Biochemist: The target is a cysteine-rich CPCC domain-containing protein from Myxococcales: MARRRRTYQREHREDDRRSPEETALLREHAERRRAFEDALEASNTLHGKELCPCCGLPTLTSRGDYETCVVCLWEDAGGEGDPRRVAPPNYVSLERARIAVAAHLRAYEAVHGGLLRGGVDPLVRAIKRFEGRLSRAEAALDRDDFAANLAQILSA

The starting nanobody, numbered sequentially rather than by an antibody scheme, is: QVQLVESGGGLVQAGGSLRLSCAASGFTSRIRYAYWYRQAPGKEREWVAAIDSGTGYSRYADSVKGRFTISRDNAKNTVYLQMNSLKPEDTAVYYCNVFAILALGEYEFYWGQGTQVTVSA

Predicted starting complex, target first:
Amino acid sequence: MARRRRTYQREHREDDRRSPEETALLREHAERRRAFEDALEASNTLHGKELCPCCGLPTLTSRGDYETCVVCLWEDAGGEGDPRRVAPPNYVSLERARIAVAAHLRAYEAVHGGLLRGGVDPLVRAIKRFEGRLSRAEAALDRDDFAANLAQILSA
Amino acid sequence: QVQLVESGGGLVQAGGSLRLSCAASGFTSRIRYAYWYRQAPGKEREWVAAIDSGTGYSRYADSVKGRFTISRDNAKNTVYLQMNSLKPEDTAVYYCNVFAILALGEYEFYWGQGTQVTVSA
Repeated sequence: MARRRRTYQREHREDDRRSPEETALLREHAERRRAFEDALEASNTLHGKELCPCCGLPTLTSRGDYETCVVCLWEDAGGEGDPRRVAPPNYVSLERARIAVAAHLRAYEAVHGGLLRGGVDPLVRAIKRFEGRLSRAEAALDRDDFAANLAQILSA
Repeated sequence: QVQLVESGGGLVQAGGSLRLSCAASGFTSRIRYAYWYRQAPGKEREWVAAIDSGTGYSRYADSVKGRFTISRDNAKNTVYLQMNSLKPEDTAVYYCNVFAILALGEYEFYWGQGTQVTVSA
């Protein structure tokens, strides 16, 4: 007796109501992403990096390849056209994830300062070093605390 | 039911010291970042100090650098602000704010109710 389409609730679009704080966090996400776009374009160094659609950091090598962001753990299936859709692989909407990650980055930056302090080139190099350590099993992603991942990246 | 309770405020003469505490209860998650803010009458709330509870890294507003120290005791789930060489301009209500991580995609901010610090000339 599938009267209410219960399977539909598992693959759905979230409500688009947002608090003023959530709206501010989405704006911060967009601003951070734009700042990183500008910094990469202004650099004379070929980085080979694309921005993660969730956190806005230069953590991906290409878009749409199900690559996992080493900071926020978003698996990039490529689509950004329906940010409220809840579906595989992440089972959380892009909009909700952006809000949560932006809140975390705001909190991080309030302690440690901005992530572009010192420029984009050192950050990309740190990310690549961390990726190398992951590939050699000399480090591991923390799936419960992405601030720990960010700390590992930036401590090198 | 999460609660943050600040304590340690009061009246003190200029040059004196106070130690503020922010005790967290009812937390099921780990405090990752903690902050002290203050608000003087008629002024906007201002940031004072911050700490990364995981690494111990701390940062301070210029107006309190060298006089105030933020610290934490993770076993007690408590954050402290040691305030030395107090000045009348430090008079304010001091607020504790914490960022707690629940899961990927989930987080919470919590604010305390504030504790009054009054520094007499």

Structural biologist: All structures and binding outcomes here are computational estimates, and none has been measured.

Biochemist: What do Y35N, D52G, Y57Q and R59K do together?

Structural biologist: The original residues grip a target helix: binder Y35 hydrogen-bonds to the backbone of A107, D52 to H112, and R59 to the backbone of A110 and V111, while Y57 rests against V111 and H112. The variant ranks far worse. It has no reliable pose, so the starting design remains the template.

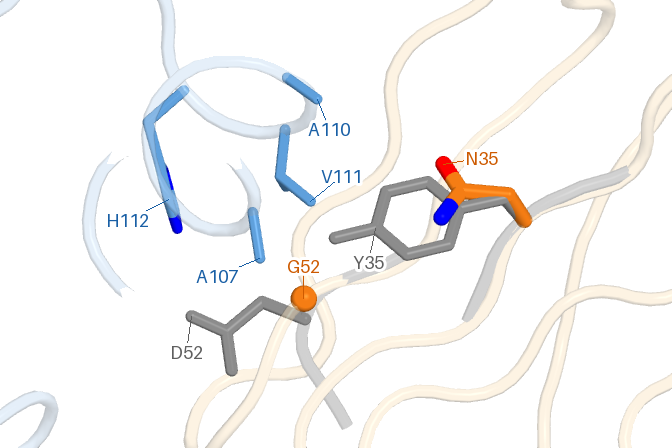
Y35N and D52G overlaid on the earlier pose near target A107, V111 and H112, with old side chains gray, new ones orange and target residues blue. In every panel, a dashed line is a polar contact in that particular model; the text goes by what most predictions agree on, which may be fewer bonds.

Biochemist: And D52T alone?

Structural biologist: This replaces the CDR2 aspartate bonded to target H112, and is predicted to be strongly deleterious. The binder cannot be placed confidently. Threonine, branched and shorter in reach, may be unable to make that bond.

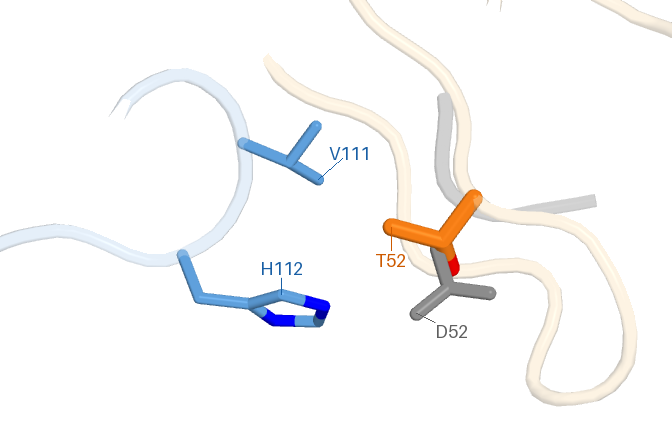
D52T overlaid on the earlier pose near target V111 and H112.

Biochemist: What about R59I with F99H?

Structural biologist: Binder R59 bonds to the helix backbone, and F99 in CDR3 lies against target A103, H104 and A107. The pair scores far below the template, again with an uncertain pose. Losing a hydrogen-bond donor or making a hydrophobic contact more polar could each be responsible.

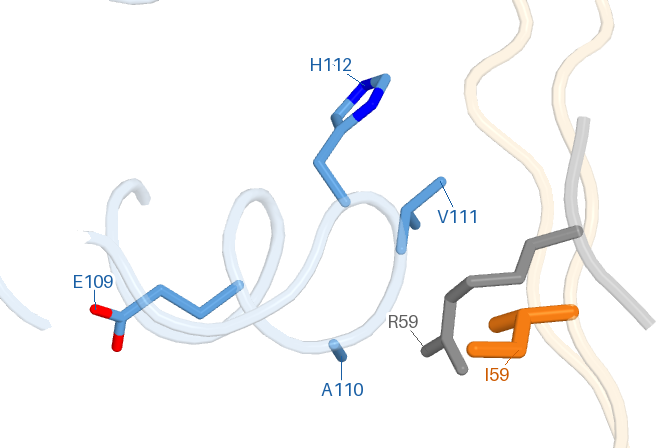
R59I beside target A110, V111 and H112.

Biochemist: How does L104R fare?

Structural biologist: This CDR3 leucine only grazes target C72, L73 and F146. The mutant ranks better and becomes the template. The arginine's backbone bonds to target D144, binder I101 gains contact with target D144 and D145, and binder G105 bonds through its backbone to target H104. The benefit may come from reseating the loop.

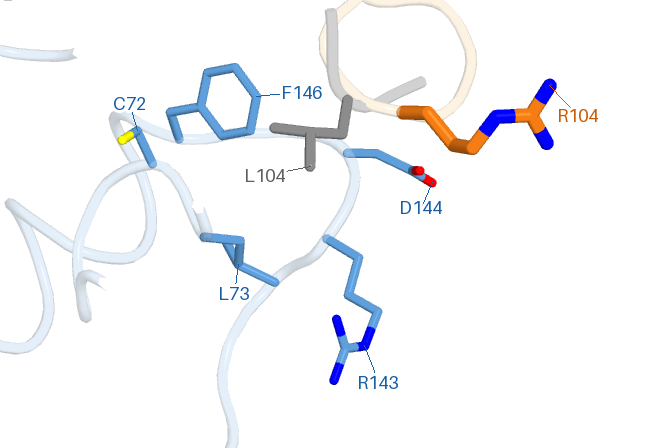
L104R among target C72, L73, D144 and F146.

Biochemist: What happens with Y35M and R59K?

Structural biologist: Both original residues bond to the target helix backbone, Y35 at A107 and R59 at A110 and V111. The changes are predicted to destabilize the complex greatly. Methionine hardly reaches target A107, lysine keeps only its packing on V111, and the pose moves. Preserving positive charge apparently isn't enough when those bonds go.

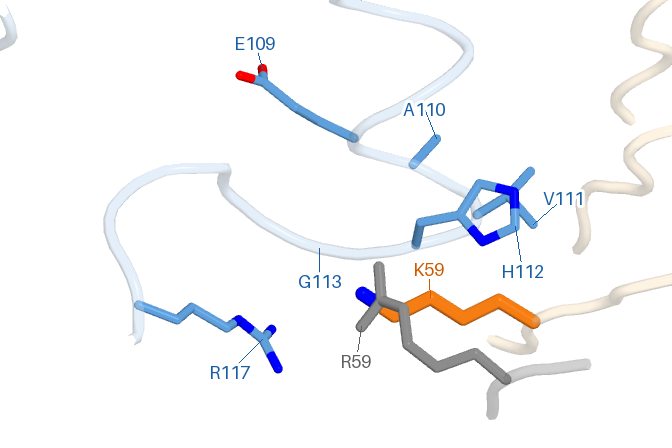
R59K near target A110, V111 and H112.

Biochemist: And removing a hydroxyl, with Y57F?

Structural biologist: Binder Y57 leans on target V111 and H112. The mutation is predicted to be neutral, so the template stays. Phenylalanine makes the same contacts, suggesting the hydroxyl adds little.

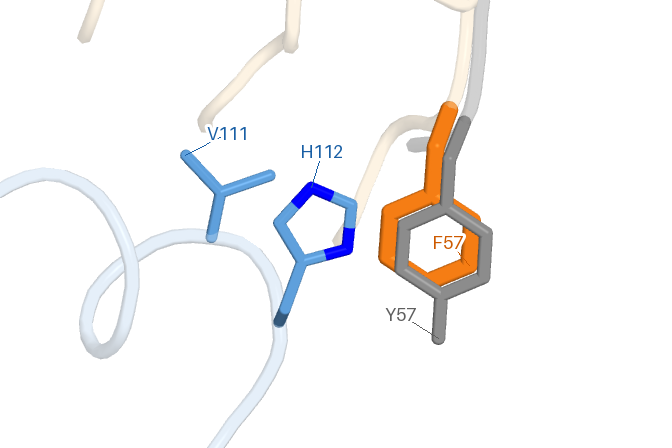
Y57F beside target V111 and H112.

Biochemist: What about A50I, T55D, I101V and G105F together?

Structural biologist: In CDR2, A50 touches target V111 and T55 brushes H112. In CDR3, I101 contacts target H104, D144 and D145, while G105 bonds through its backbone to H104 and D144. The variant is predicted to bind more tightly, and all four carry forward.

Binder F105 now nestles among target W74, V92, A97, A100, V101 and F146, and D55 bonds to target H112. Binder I50 keeps its contact and V101 loses target D145, while binder Y35 loses its backbone bond. Filling a hydrophobic pocket is an attractive explanation, but no mutation is isolated.

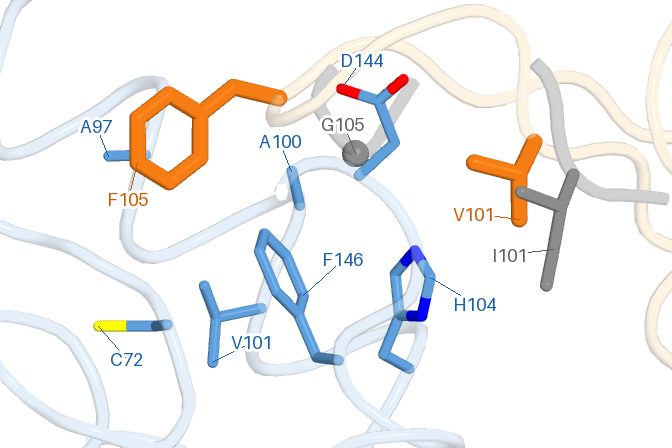
G105F and I101V near target A97, V101, H104, D144 and F146.

Biochemist: How do Y57P and R59H compare?

Structural biologist: In this template, binder Y57 contacts target H112 and R59 bonds to the backbone of A110. The pair ranks much worse. Both new residues touch target V111, and histidine bonds to its backbone, but binder D55 loses its bond to H112. Proline may distort CDR2, or histidine may substitute poorly for the longer arginine.

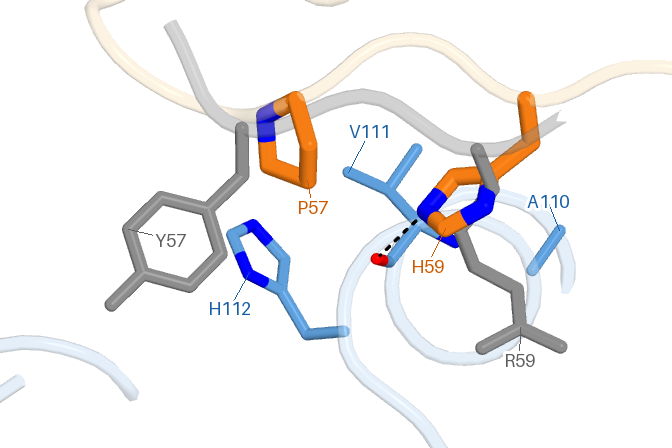
R59H and Y57P beside target A110, V111 and H112.

Biochemist: What comes of R30H, I50M, R59Y and A103R?

Structural biologist: Binder R30 forms salt bridges with target D142 and D145, I50 and R59 flank target V111, and binder A103 skims D144. The combination scores far below the template. The pose shifts, and neither H30 nor R103 finds a lasting partner. Binder M50 meets target A107, and Y59 touches V111 without the backbone bond. Lost polar anchors probably outweigh the new contacts elsewhere.

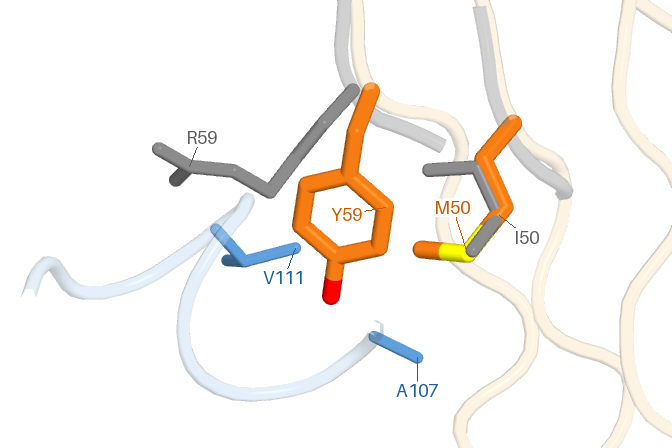
R59Y and I50M near target A107 and V111, with the earlier binder overlaid on the variant's pose.

Biochemist: And Y33W with F105M?

Structural biologist: Y33 in CDR1 covers target A107, Y108 and V111, while F105 occupies the hydrophobic pocket. This variant is predicted to bind far more weakly. No dependable pose emerges. Tryptophan might crowd the helix, or flexible methionine might fill the pocket less well.

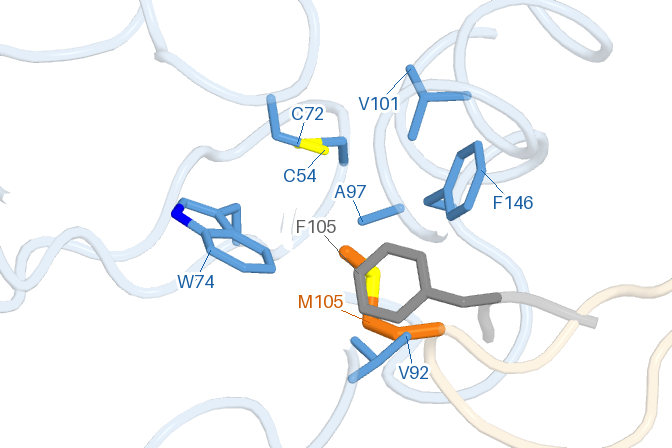
F105M among target W74, V92, A97, V101 and F146.

Biochemist: What does pairing R59Y with R104F do?

Structural biologist: Binder R59 bonds to target A110's backbone. R104 lies against target F146, near the like-charged R143, and bonds through its backbone to D144. The change is predicted to be highly deleterious. Binder Y59 touches target V111 and F104 touches L73, but both hydrogen bonds vanish. The binder shifts and R30 loses its salt bridges, so any relief of repulsion seems outweighed.

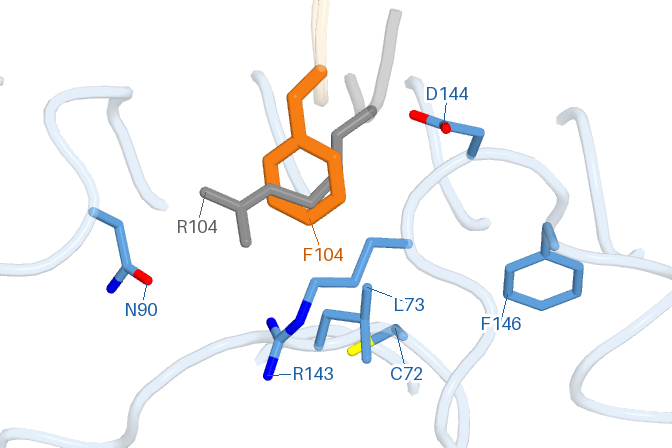
R104F near target L73, R143, D144 and F146.

Biochemist: How about D52N and Y57A?

Structural biologist: Binder D52 touches target V111 and bonds to H112, which Y57 also contacts. The pair scores above the template and replaces it. Asparagine keeps the bond, while alanine scarcely meets the target, so the ring appears dispensable here. Unlike threonine, asparagine preserves aspartate's shape, and it may ease repulsion with binder D55. The contacts alone don't explain the gain.

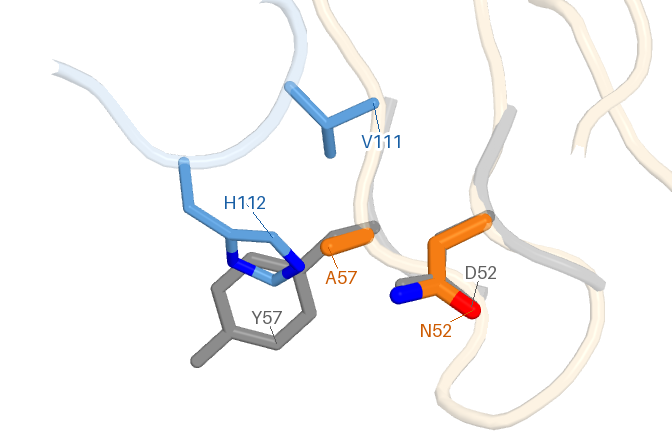
D52N and Y57A beside target V111 and H112.

Biochemist: What is the effect of E106Y?

Structural biologist: This CDR3 glutamate makes only glancing contact with target A100. The mutant ranks about level and isn't kept. Tyrosine reaches target R96, and binder F105 picks up C72, but these additions apparently count for little.

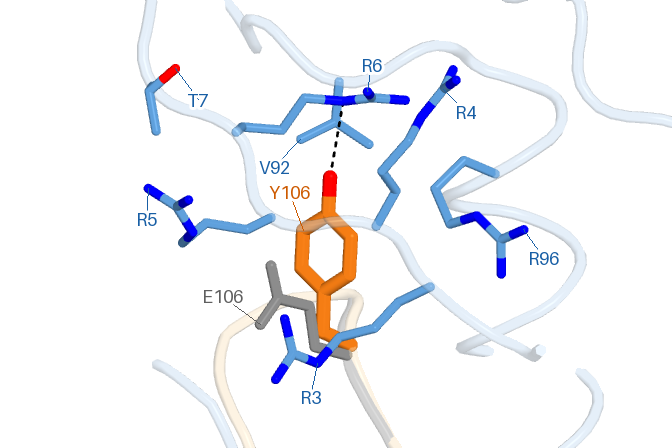
E106Y near target V92 and R96.

Biochemist: And R104Y alone?

Structural biologist: Binder R104 now bonds to the backbone of target L73 and rests on F146, close to the like-charged R6. Tyrosine is predicted to destabilize the complex severely. It spreads across target C72, L73, R143, D145 and F146, but loses the bond. Given the leucine and phenylalanine variants too, this site seems to prefer arginine's flexible, polar reach to hydrophobic bulk.

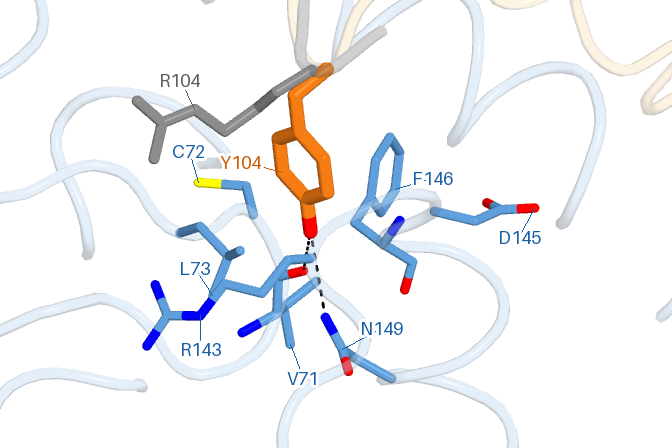
R104Y among target C72, L73, R143, D145 and F146.

Biochemist: What about F99Q with E106D?

Structural biologist: Binder F99 sits against target A103 and H104, while E106 just brushes A100. The pair ranks far worse. Glutamine hardly touches the helix, and aspartate remains as peripheral as glutamate. Lost aromatic packing is the likelier cause, though it isn't isolated.

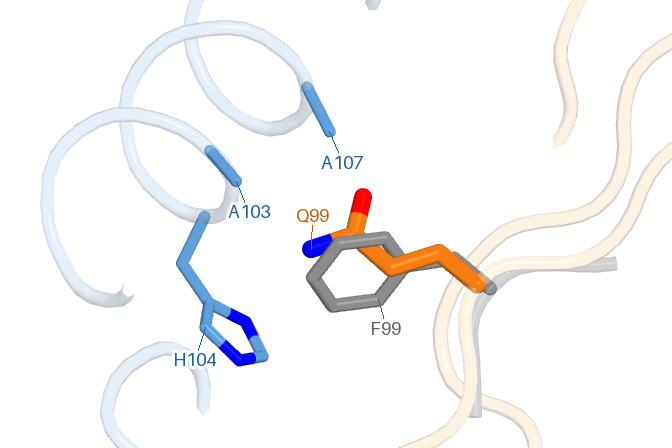
F99Q beside target A103, H104 and A107.

Biochemist: Which design is best overall?

Structural biologist: The one carrying A50I, D52N, T55D, Y57A, I101V, L104R and G105F. It ranks far better than the start, with a confidently predicted interface: QVQLVESGGGLVQAGGSLRLSCAASGFTSRIRYAYWYRQAPGKEREWVAIINSGDGASRYADSVKGRFTISRDNAKNTVYLQMNSLKPEDTAVYYCNVFAVLARFEYEFYWGQGTQVTVSA

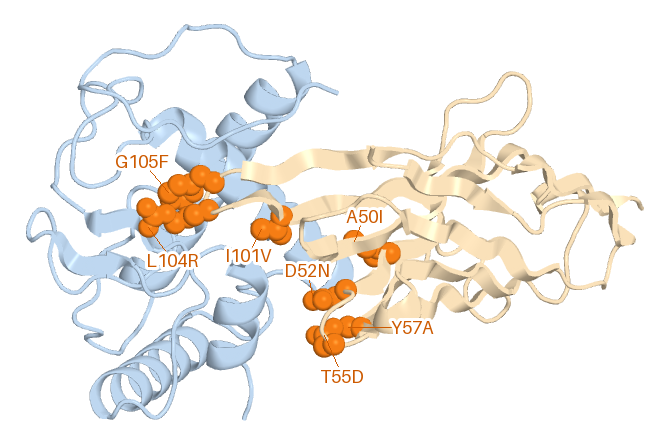
The whole final complex, with the target pale blue, the binder pale orange and side chains that differ from the start as orange spheres.

Biochemist: So what does this target want from a binder?

Structural biologist: The predictions favor hydrophobic cover along the target helix from I99 to V111, supplied by binder Y33, I50, F99 and Y107, with F105 in the pocket lined by target W74, V92 and F146. Around that, they favor well-placed polar groups: binder N52 and D55 bonding to target H112, R59 and R104 bonding to the target backbone at A110 and L73, and R32 pairing with target D145. Binder position 57 can be small, and 106 tolerates glutamate or tyrosine.

They disfavor threonine at binder position 52 and tyrosine at 104. Variants replacing binder Y33, R59, F99 or F105 also rank far worse, though always with other mutations present. Extra contact alone is not predicted to help, especially when it costs an anchoring hydrogen bond.